The target is an archaeal DUF167 domain-containing protein, possibly just one domain of it: MIYELQVEFHKDFVEINENKIIIGIKSKPIKGEANKEIIKKLAKHFGVSTSLVRIRTGQKSREKIVEIQD

The starting binder is a nanobody: EVQLVESGGGQVETGGSLRLSCQASGSVSSITTVAWFRQRPGKEREFVATINSRSGRTTYGSSVKGRFTISRDNAKSTVYLQMNSLKPEDTAVYYCYAALGGGESWGQGTQVTVSS

Co-folded model of the target and the binder:
Amino acid sequence: MIYELQVEFHKDFVEINENKIIIGIKSKPIKGEANKEIIKKLAKHFGVSTSLVRIRTGQKSREKIVEIQD
Amino acid sequence: EVQLVESGGGQVETGGSLRLSCQASGSVSSITTVAWFRQRPGKEREFVATINSRSGRTTYGSSVKGRFTISRDNAKSTVYLQMNSLKPEDTAVYYCYAALGGGESWGQGTQVTVSS
Repeated sequence: MIYELQVEFHKDFVEINENKIIIGIKSKPIKGEANKEIIKKLAKHFGVSTSLVRIRTGQKSREKIVEIQD
Repeated sequence: EVQLVESGGGQVETGGSLRLSCQASGSVSSITTVAWFRQRPGKEREFVATINSRSGRTTYGSSVKGRFTISRDNAKSTVYLQMNSLKPEDTAVYYCYAALGGGESWGQGTQVTVSS
């Protein structure tokens, strides 16, 4: 499934509405750190392995395309 | 490597219908998911619809749900977007997108214009 992901920093939550995900993460806006936290939180929320959560490119900075295979 | 070619765009009156096509070529077996995105004038690119290549499951953006239908023809390596009850707000460039095992691919886009 393809989702549009919006990232908010310095927060801790996951909100999902249809194909839109808004995720609050505590990591700094350092690309490698933020992506690791995003993958972990989404995998936990969807009850899947982290290997089934993939951050795709196609949007800048805080807006991402995510594929979740369940 | 996968190439995507969109077609079926054009101009239509409010309330009309169009069917977009996205034909995939190359390593099409590596496609995990196909989606349509659109970019309205002055707006960021936004999600429209998606179909999972294995399960065939579909999901839609809230602004198009009930009016648009994504479907596929695996024999033709083609994904369709049936757009019904079109509104001026649907005027945009529509892009086909494919997620692959090792990357992603975008089509060139096809213009849809809905006149009042």

The site lies mostly on the target's strands, where hydrophobic I2 and I65 sit among polar and charged residues such as R54, R56, T57 and E67, with D70 in a loop. The nanobody's CDR3 runs along target residues 54 to 57, CDR1 meets E67, CDR2 reaches D70, and the framework helps cover I2 and I65.

All structures and effects on binding described here come from computer prediction, not from experiments. Numbering is sequential along each chain rather than by an antibody scheme. Each trial mutates the template, meaning the best nanobody so far.

## Trial 1: Positions 99 and 101

A to N at position 99, together with G to D at position 101, ranks worse than the template. In the binder's CDR3, A99 only grazes target I2, R56 and E67, while G101 makes a backbone hydrogen bond to target R54. The variant cannot be placed reliably, and neither mutation can be blamed alone.

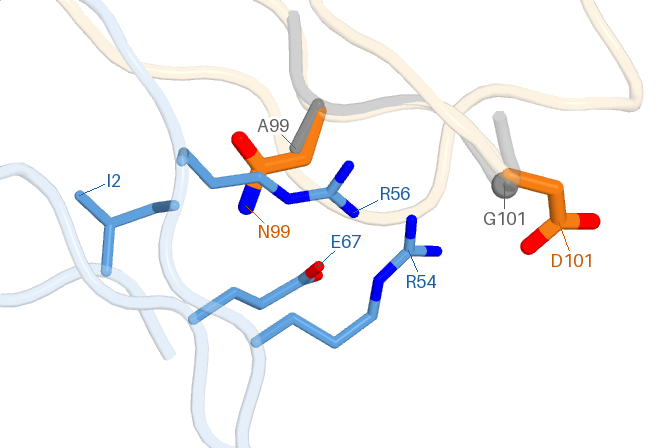
A to N at 99 and G to D at 101, overlaid on the template's pose, with old side chains gray, new ones orange, and target I2, R54, R56 and E67 blue. The close-ups each come from a single predicted structure, whose polar contacts are dashed; some don't hold up in repeat predictions, and the text doesn't count them.

## Trial 2: Position 99

A to H at position 99 is predicted to be harmful. There is no dependable pose to inspect, but a histidine ring may be too bulky for the space alanine occupies between target I2, R56 and E67.

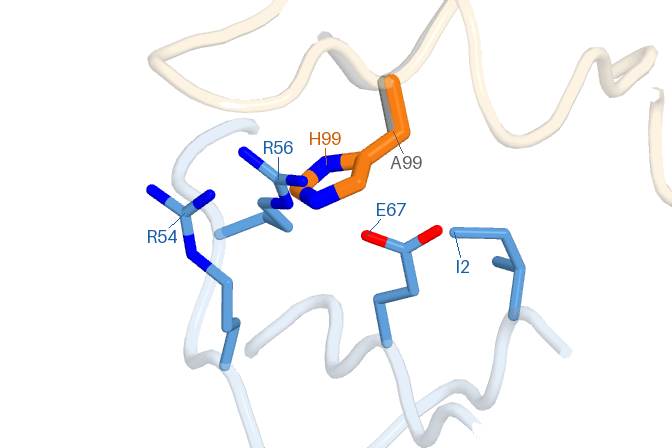
A to H at 99, overlaid on the template's pose near target I2, R56 and E67.

## Trial 3: Position 104

E to M at position 104 ranks worse. The binder's E104 rests against target T57 and hydrogen bonds to its backbone and side chain. The variant's placement is uncertain, perhaps because methionine has no comparable polar tip.

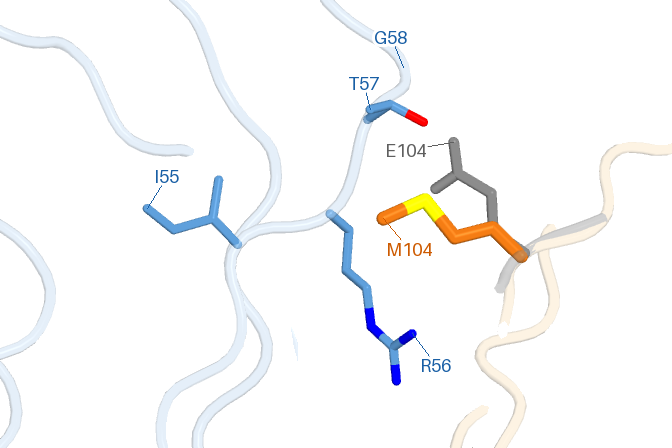
E to M at 104, superimposed on the template's pose beside target R56 and T57.

## Trial 4: Positions 57 and 101

R to K at position 57 with G to Q at position 101 is predicted to be harmless, but without a gain the template stays. In CDR2, arginine's salt bridge to target D70 gives way to lysine lying against target M1. Binder Q101 keeps the backbone bond to target R54, while target E18 trades a hydrogen bond with binder S62 for a salt bridge with binder K65. These exchanges may balance out.

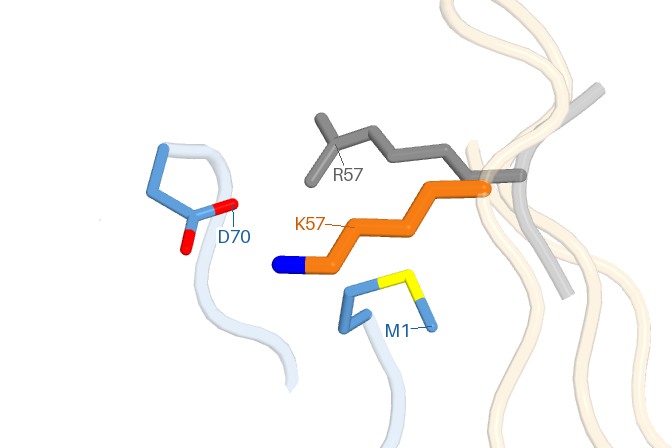
R to K at 57, with target M1 and D70.

## Trial 5: Position 100

L to S at position 100 ranks about the same and is not kept. Both residues bond to target R56 through the backbone, which may be why the side chain can change so much. Binder T59 loses its contact with target N19 at no evident cost.

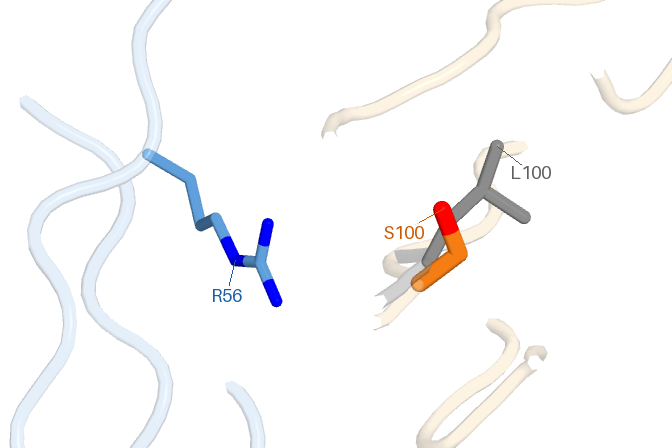
L to S at 100, with target R56.

## Trial 6: Position 97

Changing Y to Q at position 97 is predicted to be harmful. The binder's tyrosine lies against target I65, and with glutamine no reliable pose emerges. A flexible amide is probably a poor substitute for a ring on this hydrophobic surface.

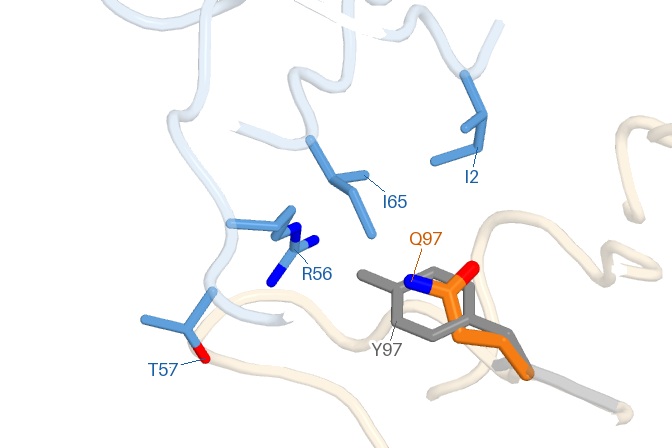
Y to Q at 97, overlaid on the template's pose near target I2, R56 and I65.

## Trial 7: Position 97

Y to K at position 97 also ranks worse, again without a trustworthy pose. Lysine removes the ring from target I65 and could bring positive charge near target R56, either of which might explain the result.

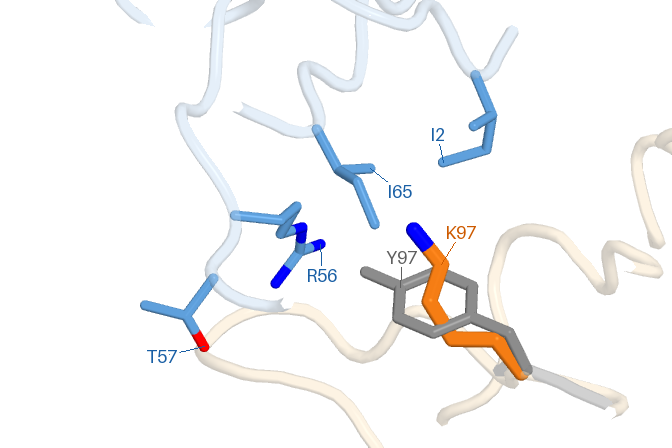
Y to K at 97, superimposed on the template's pose near target I2, R56 and I65.

## Trial 8: Position 104

With E to N at position 104, the design ranks worse and its placement is uncertain. Asparagine can form hydrogen bonds, but it is shorter than glutamate and uncharged, so it may fail to replace the contacts with target T57 in this template.

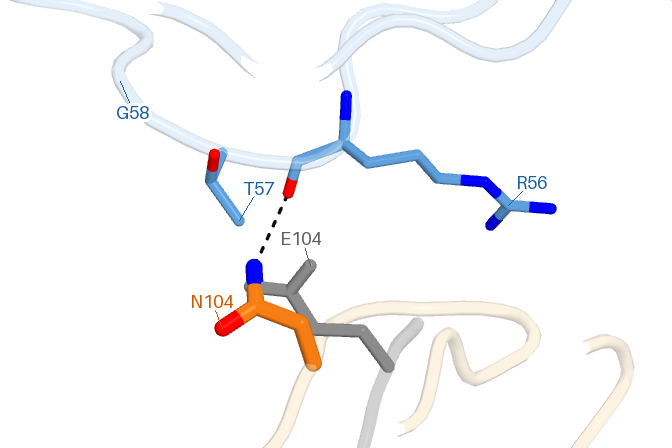
E to N at 104, with target R56, T57 and G58.

## Trial 9: Position 52

N to W at position 52 is predicted to be harmful. In CDR2, N52 just brushes target M1. The variant has no dependable pose, so crowding by the much larger tryptophan is only a plausible guess.

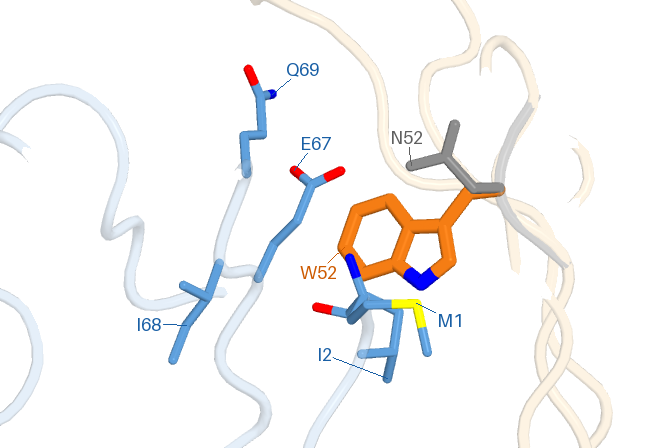
N to W at 52, overlaid on the template's pose near target M1, I2 and E67.

## Trial 10: Position 104

E to P at position 104 ranks worse, and the complex cannot be modelled with confidence. Proline cannot reproduce glutamate's hydrogen bonds to target T57, and its ring may also distort the CDR3 backbone.

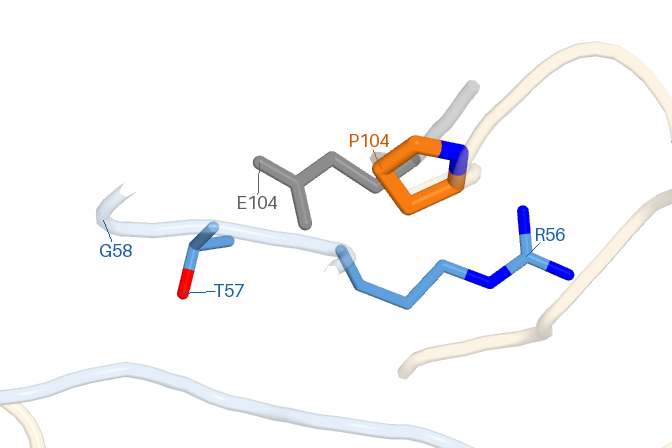
E to P at 104, with target R56, T57 and G58.

## Trial 11: Position 52

N to S at position 52 is predicted to be helpful, and the variant becomes the template. Serine makes only faint contact with target M1, as asparagine did, and now with D70 too. The clearer changes lie elsewhere: binder T33 settles against target M1 and E67, and binder A35 against target I2, while binder T59 and S62 lose contacts with target N19 and E18. The smaller side chain may let CDR1 sit closer.

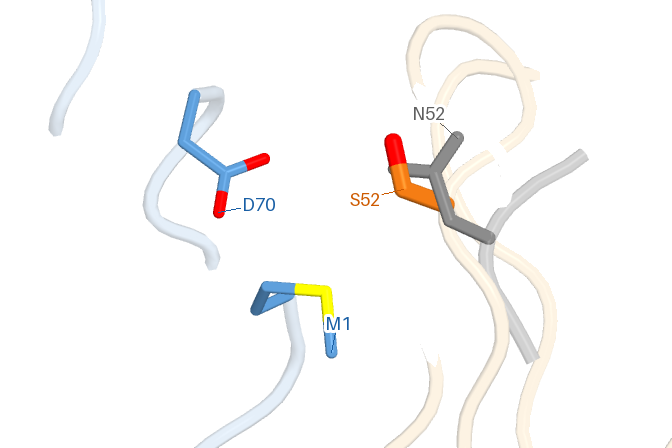
N to S at 52, with target M1 and D70.

## Trial 12: Positions 57 and 101

R to P at position 57 plus G to D at position 101 ranks worse than the new template. Binder R57 lies against target M1 and forms a salt bridge with D70, whereas proline hardly reaches either. Binder D101 keeps the backbone bond to target R54, but binder T33 and F47 lose packing against target E67 and I2, respectively.

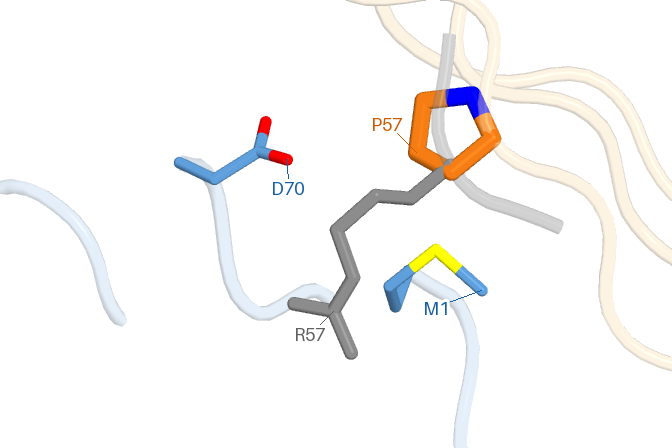
R to P at 57, with target M1 and D70.

## Trial 13: Position 101

On its own, G to D at position 101 is predicted to be harmless, and the template stays. The backbone bond to target R54 fades to a slight contact, suggesting it is dispensable. This points to proline as the likely problem in trial 12 and, less directly, to asparagine in trial 1.

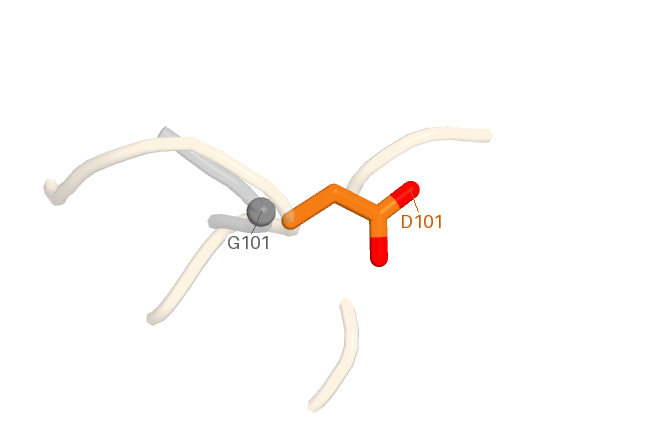
G to D at 101, with no target residue close enough to draw.

## Trial 14: Positions 32 and 57

Combining T to V at position 32 with R to I at position 57 ranks far worse. Binder T32 hydrogen bonds to target E67 and touches Q69, while binder R57 pairs with target D70. Neither hydrophobic replacement can make those polar bonds, but the variant has no reliable pose and the two effects cannot be separated.

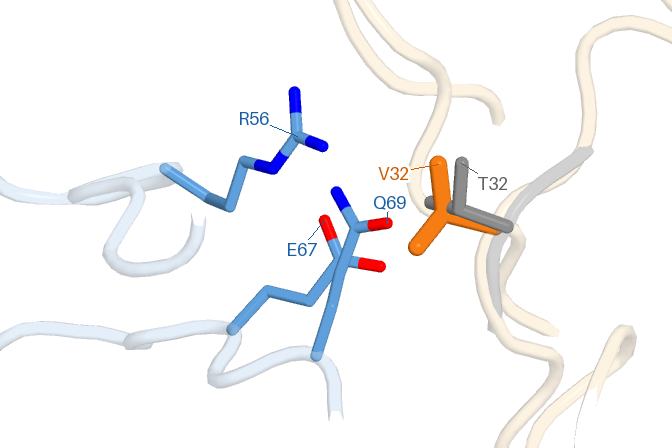
T to V at 32, overlaid on the template's pose near target R56, E67 and Q69.

## Trial 15: Position 104

E to N at position 104, now on the template carrying S52, ranks about the same and is not kept. In place of glutamate's bond to target T57, asparagine leans on target R56 and hydrogen bonds to its backbone, while binder Y97 loses contact with target I65. The same mutation ranks worse in trial 8, so its predicted effect depends on the rest of the binder.

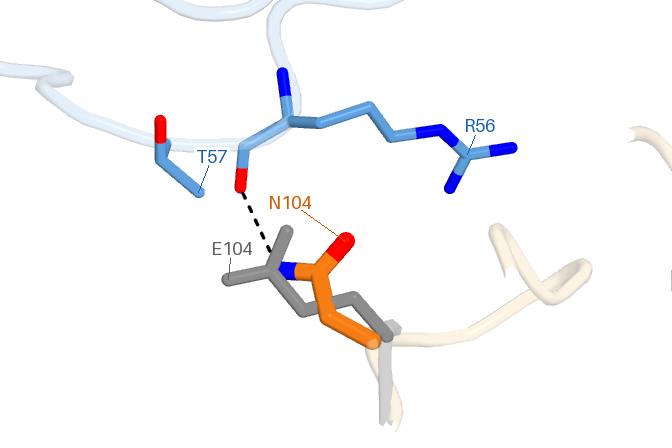
E to N at 104, with target R56 and T57.

## Trial 16: Position 97

Y to F at position 97 is predicted to be harmless, leaving the template unchanged. Phenylalanine keeps tyrosine's packing against target I2 and I65 and also touches R56. Set beside the glutamine and lysine results, this suggests the ring matters more than the hydroxyl.

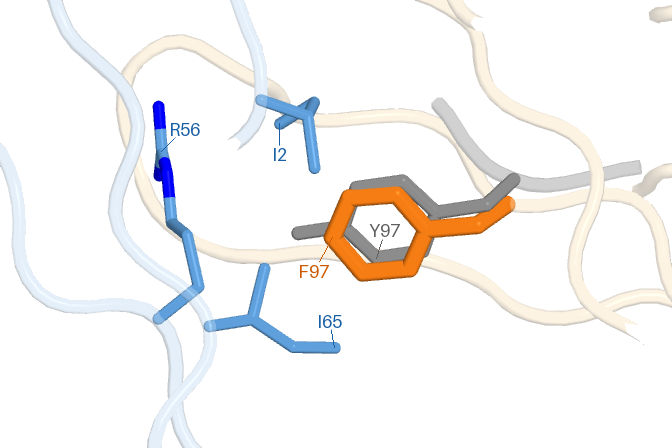
Y to F at 97, with target I2, R56 and I65.

## Trial 17: Positions 33 and 97

T to I at position 33 with Y to N at position 97 is predicted to be very harmful. Binder T33 touches target M1, I2 and E67 and hydrogen bonds to the last, while binder Y97 covers target I2 and I65. No credible pose remains. Losing the ring is a likely cause, though the bulkier isoleucine could contribute.

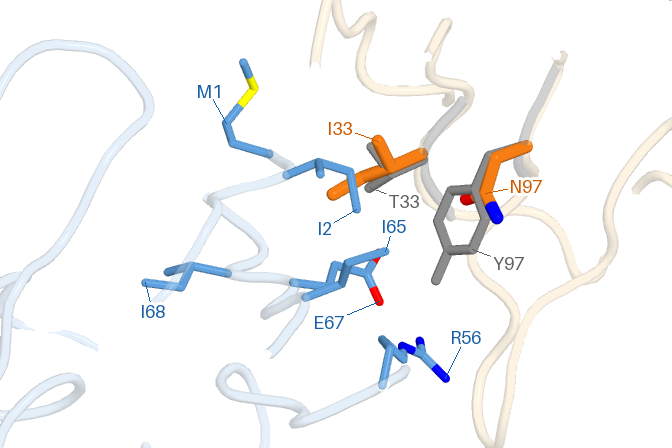
T to I at 33 and Y to N at 97, overlaid on the template's pose near target M1, I2, I65 and E67.

## Trial 18: Positions 33 and 100

T to A at position 33 with L to Y at position 100 ranks better, and both mutations enter the template. Alanine keeps the contact with target I2 but gives up those with M1 and E67. Tyrosine makes the same backbone bond to target R56 as leucine, and binder F47 loses contact with target I2. These contacts do not explain the gain, and neither mutation can take the credit alone.

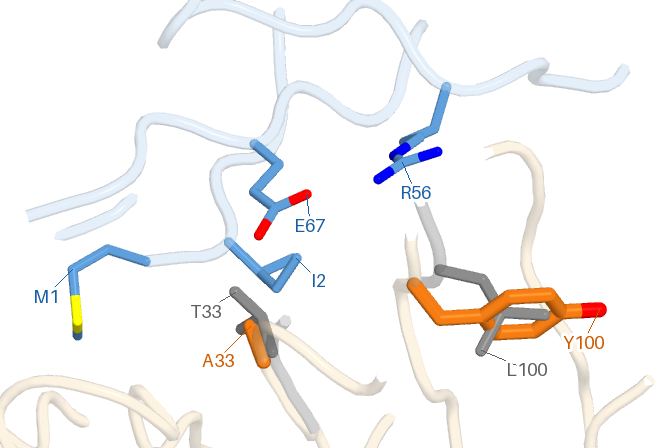
T to A at 33 and L to Y at 100, with target M1, I2, R56 and E67.

## Trial 19: Position 99

A to S at position 99 is predicted to be helpful and is kept. Where alanine only grazed the target, serine hydrogen bonds to its R56 and E67. Binder T32 also gains a bond to target R54, and binder A33 meets target E67. A hydroxyl seems to suit this charged spot while fitting where histidine, and perhaps asparagine, could not in the starting design.

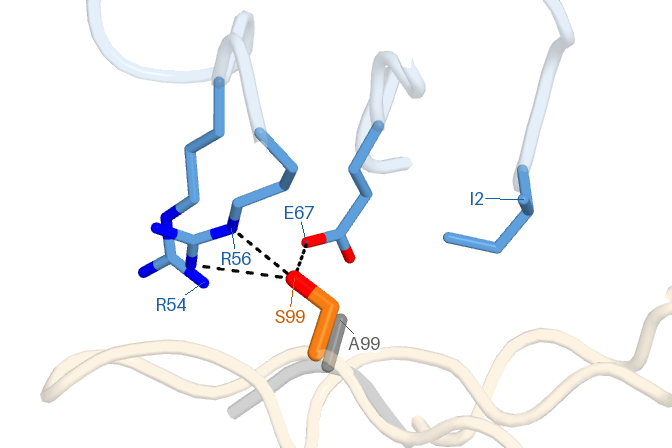
A to S at 99, with target I2, R54, R56 and E67.

## The final design

The best design ranks far better than the start and has a confidently predicted interface. It carries T to A at position 33, N to S at position 52, A to S at position 99 and L to Y at position 100.

Its sequence is: EVQLVESGGGQVETGGSLRLSCQASGSVSSITAVAWFRQRPGKEREFVATISSRSGRTTYGSSVKGRFTISRDNAKSTVYLQMNSLKPEDTAVYYCYASYGGGESWGQGTQVTVSS

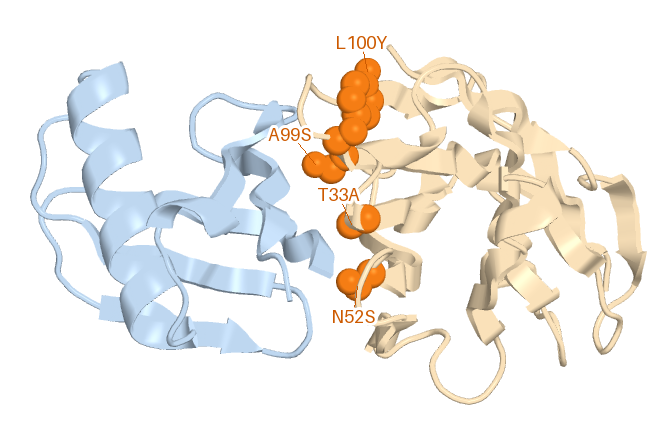
The final complex, with the target pale blue, the binder pale orange, and side chains that differ from the start as orange spheres.

## What this target wants

The predictions favor a hydrophobic cover over target I2 and I65, supplied here by binder A33, A35, F37, T50, Y97 and W106. At position 97, tyrosine and phenylalanine both serve, while glutamine and lysine rank worse.

Around that patch, they favor small polar side chains at binder positions 52 and 99. In the final model, S52 hydrogen bonds to target D70, and S99 to target R56 and E67. Binder T32, R57 and E104 add polar links to target E67, D70 and T57, respectively. Lysine appears tolerable at 57, and asparagine at 104 only on the template tested with S52. Binder positions 100 and 101, whose bonds run through the backbone, accept varied side chains, and A33 with Y100 is favored as a pair.

The predictions argue against bulk at binder positions 52 and 99, losing the ring at 97, proline at 57 or 104, methionine at 104, and making 32 and 57 hydrophobic together.